The binder covered a patch of a GNAT acetyltransferase domain-containing protein from Fictibacillus, spanning a glutamate-rich helix, the end of another helix and a loop bearing aromatic side chains. All structures and outcomes here are predictions, with no binding experiment behind them.

Target sequence: MRKCSVNEMTIRRPAKTDQEELNELFIAVIKHTFKKEGLSHMTEEMEEEIEQKKQFLETDLVSNGIAHYFLIAVDADKNKIIGTIACGPANELILSGTNGVLKDCLEIGTVFVHPAYQKQGVGSALLSHLIRDMREKGIIRYCLDSGYKQAQNVWRNKLGEPSYFMEDYWGEGNHHMIWTKTI

Starting binder, a 93-residue minibinder: NNETAEEFIERGKEFLKYYNPLLKVIGENGYDNISDEVLDLLYKAAKIALGEDEAKKLVGELKKSKSAKFLKEILKKMRQAMARRRGKSKPKK

Predicted complex (target, then binder):
């Protein structure tokens, strides 16, 4: 994968005109993740994850960020969308895996950085902006989860050890991890 | 359902014990090749996700039809059932 440098990045809300480029980004990132995790044979699950992210974005656009809330990162020089972050209702694995303790907690998800732009602080900038927006809305905590090893390493470095650990949930050596944080 | 997180996690792991090999076999041979191995793994996973009666019904229908589309529908139904049985959410209300 060739790496691209970003000189000037802006972070903003998505508009309807961004939708096709965002859908293409979802496809690229999810396929890259499944390949890196050795899951390319799980084609129906990959397509379901892509469709879910498309639906989350549609929900944001239709509700003007109320039912689901996205921020996007743009390489200003190239006018290219290079990353996303979102928050919305916690997913079912989080709720069921924590005895419903997190039922009123917003989940941060769809934390995608274009493969060519990774390791340049894009994800961290998106997270910082989202946390600020959540704080301004009076939101006091969030959760997030991952079963993907690369994402788990990223979150452990940013947030510390997970709050919940589901050993071998996805098979031997393949754990599921959940973080909770107070804003 | 008053299932604990521990019970939920263990039931999910048991389901995946059969579901993951099922997906691997399907990935290697395609959705159109509905072998006895596919039917056996599918039944075991479906029994956990959907219960014995529904599993027998759906697997029996698949055995007759050999429909790739129907196989995909059964897989989706199982995934939804595993989530739905645990996933009553209060925040949307």

At the start, the binder's helix 1 ran from target L93 and N99, past Y169 and W170, to M42, while its helix 4 faced target E44, E45 and E48. Each mutant was made from the running best and compared with it. Mutations always refer to binder positions.

## Mutant 1: R79T

R79T, in helix 4, was predicted to destabilize the complex severely. The arginine had formed salt bridges with target E45 and E48, and with threonine the model could not place the binder reliably. A short, neutral side chain probably lacked both the reach and the charge for these glutamates.

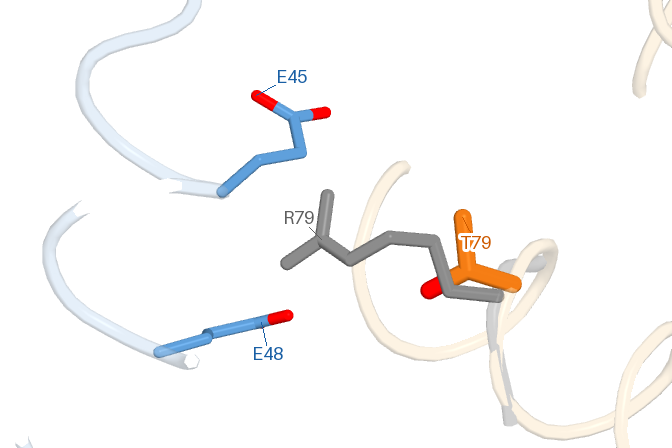
R79T overlaid on the earlier pose near target E45 and E48, with the old side chain gray, the new one orange and target residues blue. Throughout, dashed lines are the polar contacts of just the one model drawn; the text counts only contacts that most of the models share.

## Mutant 2: Y31N+P91H

The loop mutations Y31N+P91H made the design far less likely to bind, by the model. Binder Y31 had only grazed target T43 and E44, and P91 had no steady partner. Such sparse contacts did not explain why no dependable binding mode remained, and neither mutation could be blamed alone.

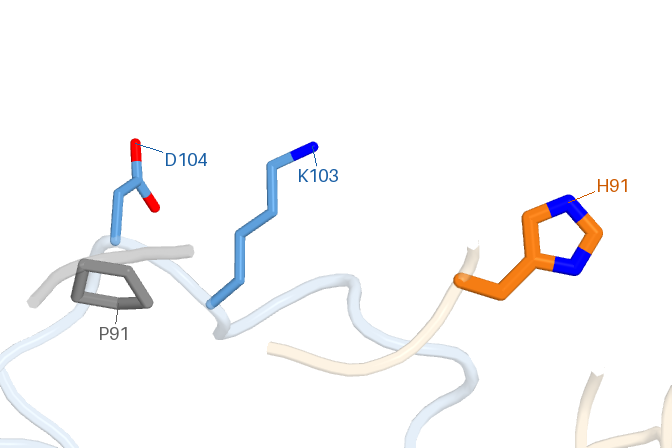
P91H overlaid on the earlier pose, with target K103 and D104.

## Mutant 3: K88G

K88G, in the C-terminal tail, was expected to give a stronger binder and became the running best. The lysine had brushed target E92, whereas the glycine lay at the edge of K53 and D145. The binder shifted, losing the salt bridge from its R79 to target E45, while its R86 gained contacts with target L39 and Y148 and a hydrogen bond to the G147 backbone. Glycine's flexibility may have let the tail settle closer.

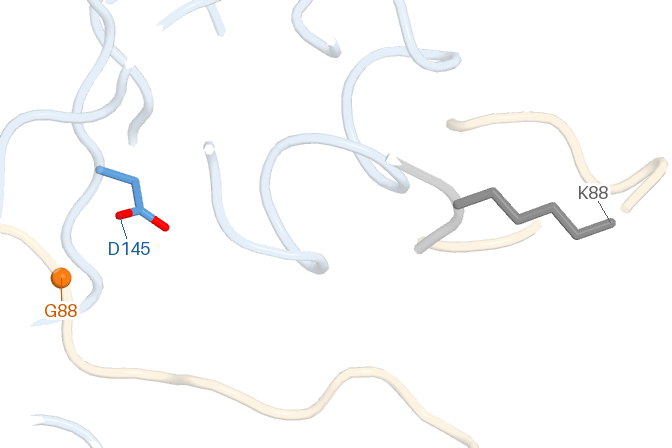
K88G near target D145, with the old binder overlaid on the new pose.

## Mutant 4: L16M

The predicted effect of L16M, in helix 1, was positive, and it was carried forward. Both side chains rested against target W170, though flexible methionine may have fitted the ring better. The contacts offered no clear explanation, since the pose shifted and some were lost, including the hydrogen bond from binder K13 to the target E167 backbone.

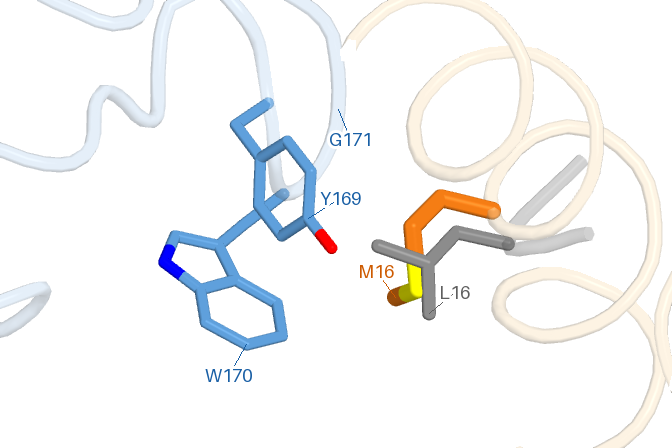
L16M beside target Y169, W170 and G171.

## Mutant 5: K76Y

With K76Y in helix 4, the design was expected to be a much weaker binder. The lysine had made only glancing contact with target E48, yet the mutant had no convincing placement. Losing positive charge near the acidic helix, or adding a bulky ring there, could have been responsible.

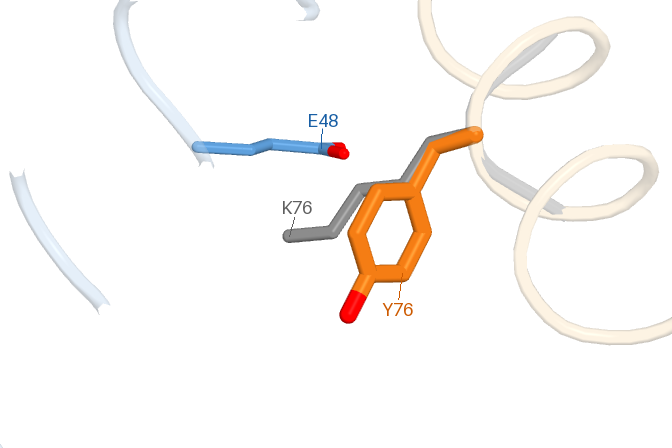
K76Y overlaid on the earlier pose near target E48.

## Mutant 6: L23F+R85K

L23F+R85K had a strongly negative predicted effect. In helix 1, phenylalanine kept leucine's contact with target M42 and added E45, while in the tail, position 85 lost its backbone hydrogen bond to target S96. The binder moved, breaking the hydrogen bond from its A5 to target N99 and the salt bridge from its K72 to target E44. Either mutation, or both, could have caused this.

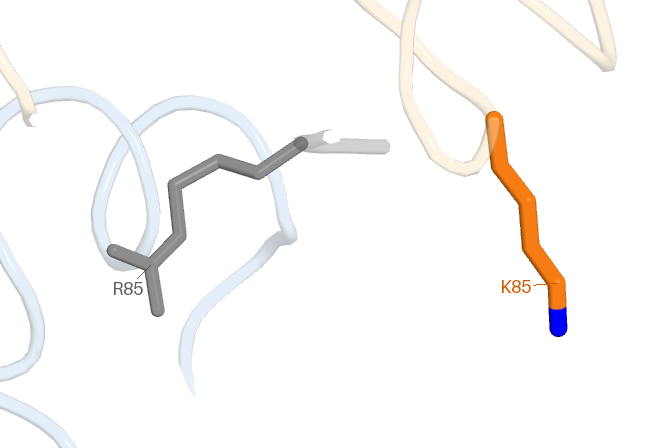
R85K with the old binder overlaid on the new pose and no target residue close enough to draw.

## Mutant 7: Y19D

By the model, Y19D in helix 1 made binding far less likely. The tyrosine had hydrogen-bonded to target E45, and its replacement left the binder's position uncertain. Aspartate probably brought a repelling negative charge toward the target's glutamates.

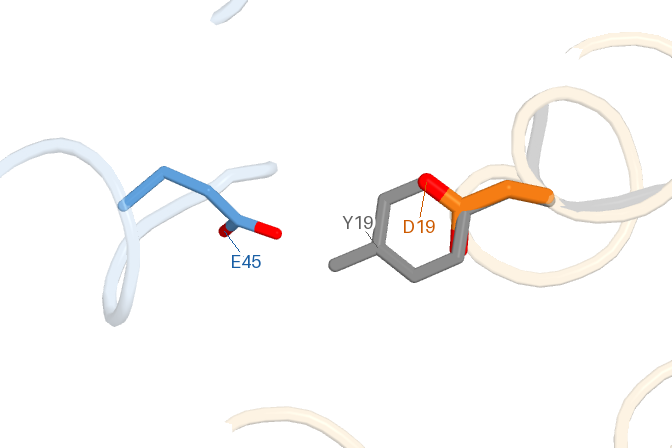
Y19D overlaid on the earlier pose near target E45.

## Mutant 8: E6D

E6D, also in helix 1, left predicted binding about the same and was not kept. Although the pose shifted, neither residue had a lasting target contact, so shortening the side chain while preserving its charge presumably mattered little.

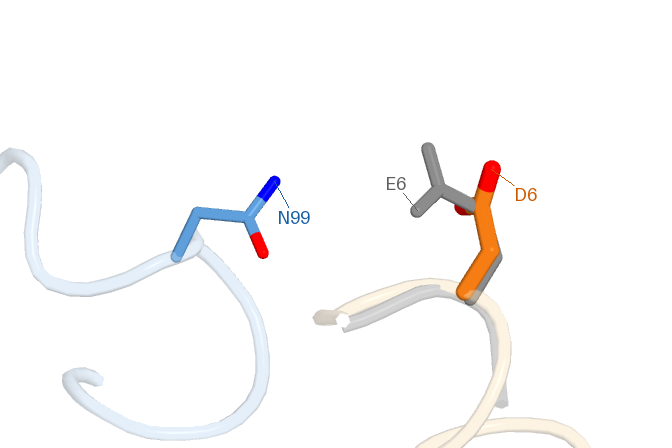
E6D with target N99.

## Mutant 9: R84V

The tail mutation R84V was predicted to stabilize the complex and joined the running best. Arginine had skimmed target E92 and S96, whereas valine settled against W170, plausibly a good match for a compact nonpolar group. In the shifted pose, binder I9 and A83 regained contact with target Y169 and E92, respectively, and binder K13 recovered its hydrogen bond to target E167.

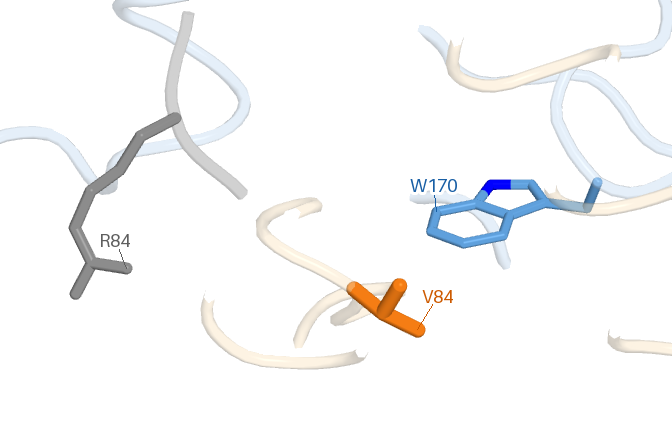
R84V beside target W170, with the old binder overlaid on the new pose.

## Mutant 10: R79Y

A much weaker binder was expected from R79Y. In the running best, this helix 4 arginine again made salt bridges to both target E45 and E48. Tyrosine still touched both and hydrogen-bonded to target E49, but the binder shifted and its K72 also lost the salt bridge to target E44. Together with R79T, this suggested that the position needed charge more than bulk.

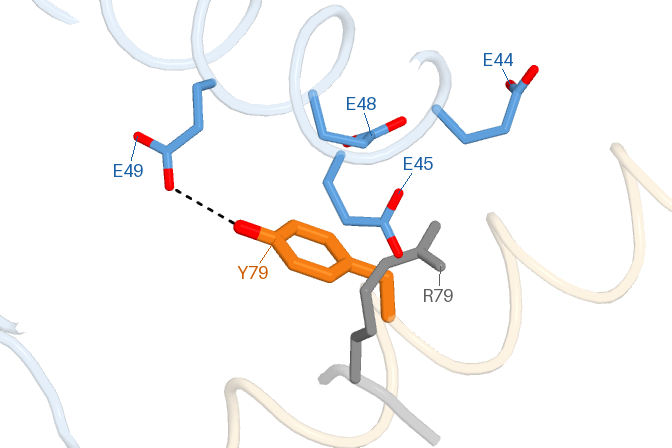
R79Y among target E44, E45, E48 and E49.

## Mutant 11: A83V

The predicted effect of A83V, in the tail, was neutral, so the running best stood. Valine lay against target E92 and L93 just as alanine had. The extra bulk found no new partner, and binder Y31 and V84 lost their respective contacts with target E44 and W170.

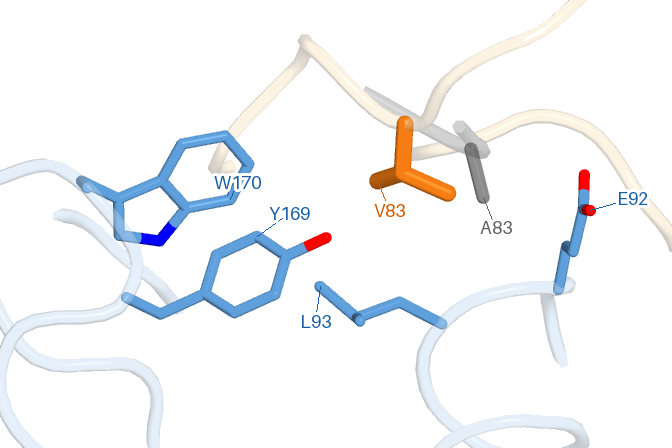
A83V with target E92, L93, Y169 and W170.

## Mutant 12: K72Y

K72Y, in helix 4, was predicted to destabilize the complex greatly. The lysine had formed a salt bridge with target E44, and the mutant could not be positioned with confidence. Again, a neutral ring seemed a poor substitute for positive charge facing the acidic helix.

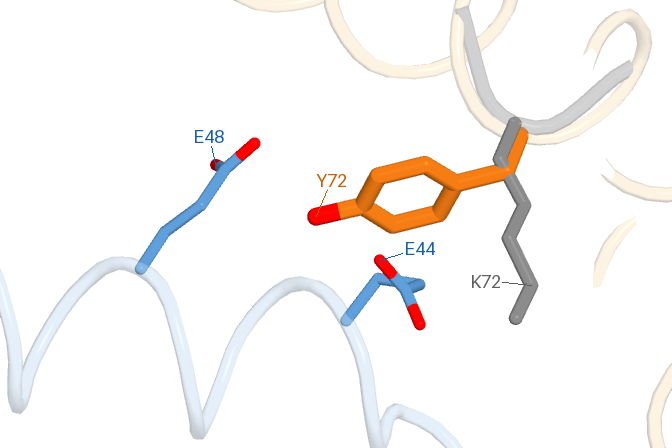
K72Y overlaid on the earlier pose near target E44 and E48.

## Mutant 13: M16R

M16R, in helix 1, left the design less likely to bind, by the model. Arginine touched target Y169 as well as methionine's partner, W170. As the pose shifted, binder F8 gained contacts, but binder I9, Y31 and A83 lost some. This aromatic site may have preferred an uncharged side chain, and methionine stayed.

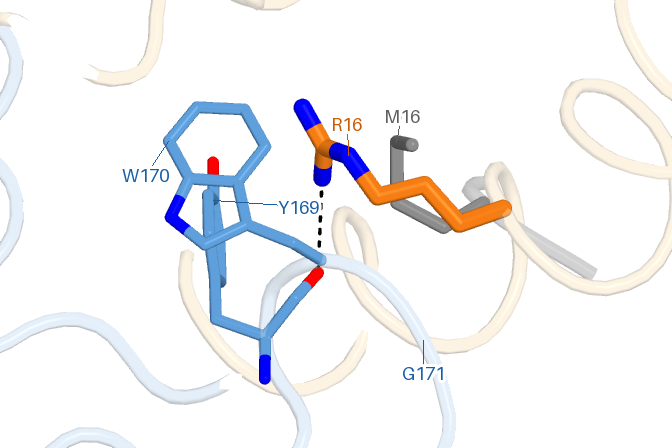
M16R beside target Y169, W170 and G171.

## Mutant 14: Y19F+K90H

Y19F+K90H was expected to be a stronger binder, and both mutations were kept. In helix 1, phenylalanine gave up the hydrogen bond to target E45. In the tail, lysine had contacted target A151, whereas histidine nestled among target V29, I30, T33, F112 and Y148. It also hydrogen-bonded to target T33 and E49 and, backbone to backbone, to V111.

Filling this pocket was a plausible source of the gain, but neither mutation was tested alone. The result also suggested that Y19D had suffered from added charge or the missing ring more than from a lost hydrogen bond.

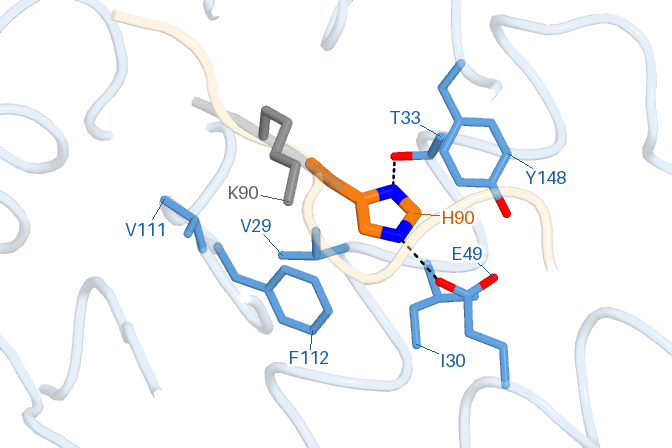
K90H with target V29, I30, T33, E49, V111, F112 and Y148.

## Mutant 15: K93R

K93R, at the binder's C-terminus, was about as likely to bind as the running best, by the model, and was not kept. Arginine retained the contact with target K119 and added backbone hydrogen bonds to Q118 and K119. These may have been offset by its positive charge lying close to that of K119, and by the loss of a hydrogen bond from binder R85 to target Q52.

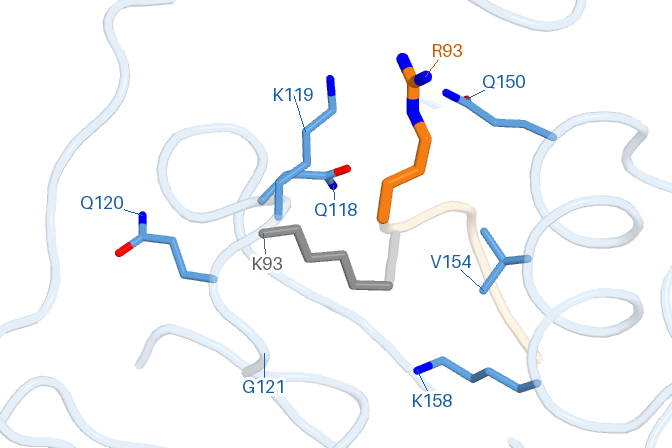
K93R near target Q118, K119, Q120 and G121.

## The resulting design and the target's preferences

The best design overall was mutant 14, carrying L16M+Y19F+R84V+K88G+K90H. It was expected to be a much stronger binder than the start.

Final sequence: NNETAEEFIERGKEFMKYFNPLLKVIGENGYDNISDEVLDLLYKAAKIALGEDEAKKLVGELKKSKSAKFLKEILKKMRQAMAVRRGGSHPKK

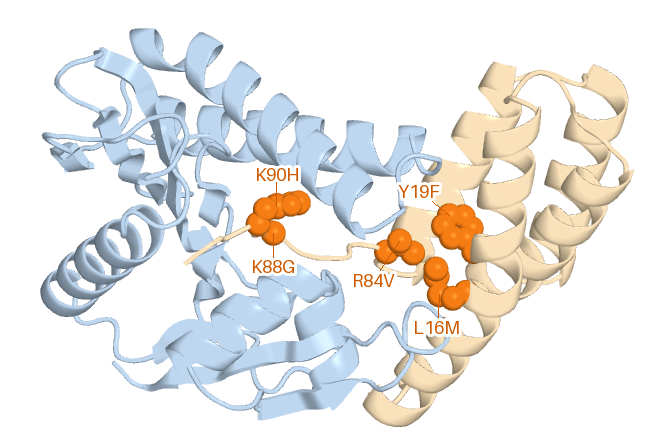
The final complex, with the target pale blue, the binder pale orange and side chains that differ from the start as orange spheres.

The predictions favored positive charge on helix 4, with binder K72 paired to target E44, binder R79 paired to target E45 and E48, and lysine retained at 76. Along helix 1 they favored nonpolar side chains: F8 against target L93, I9 against target M166 and Y169, M16 against target W170, and L23 against target M42. Hydrogen bonds from binder A5, K13 and N20 accompanied this packing, although those three positions, like 8 and 9, were never varied.

In the tail, the favored arrangement had a compact nonpolar residue at 84, glycine at 88 and a histidine at 90, introduced together with F19, in the pocket beside target F112. Binder R85 then formed salt bridges with target E107 and D145, while binder R86 and P91 lay against target Y148 and W155, respectively.

The predictions argued against replacing the basic residues at 72, 76 and 79 with neutral ones, placing an acid at 19 or putting arginine at 16. The pairs Y31N+P91H and L23F+R85K were also disfavored, and conservative swaps at 6, 83 and 93 brought no predicted benefit.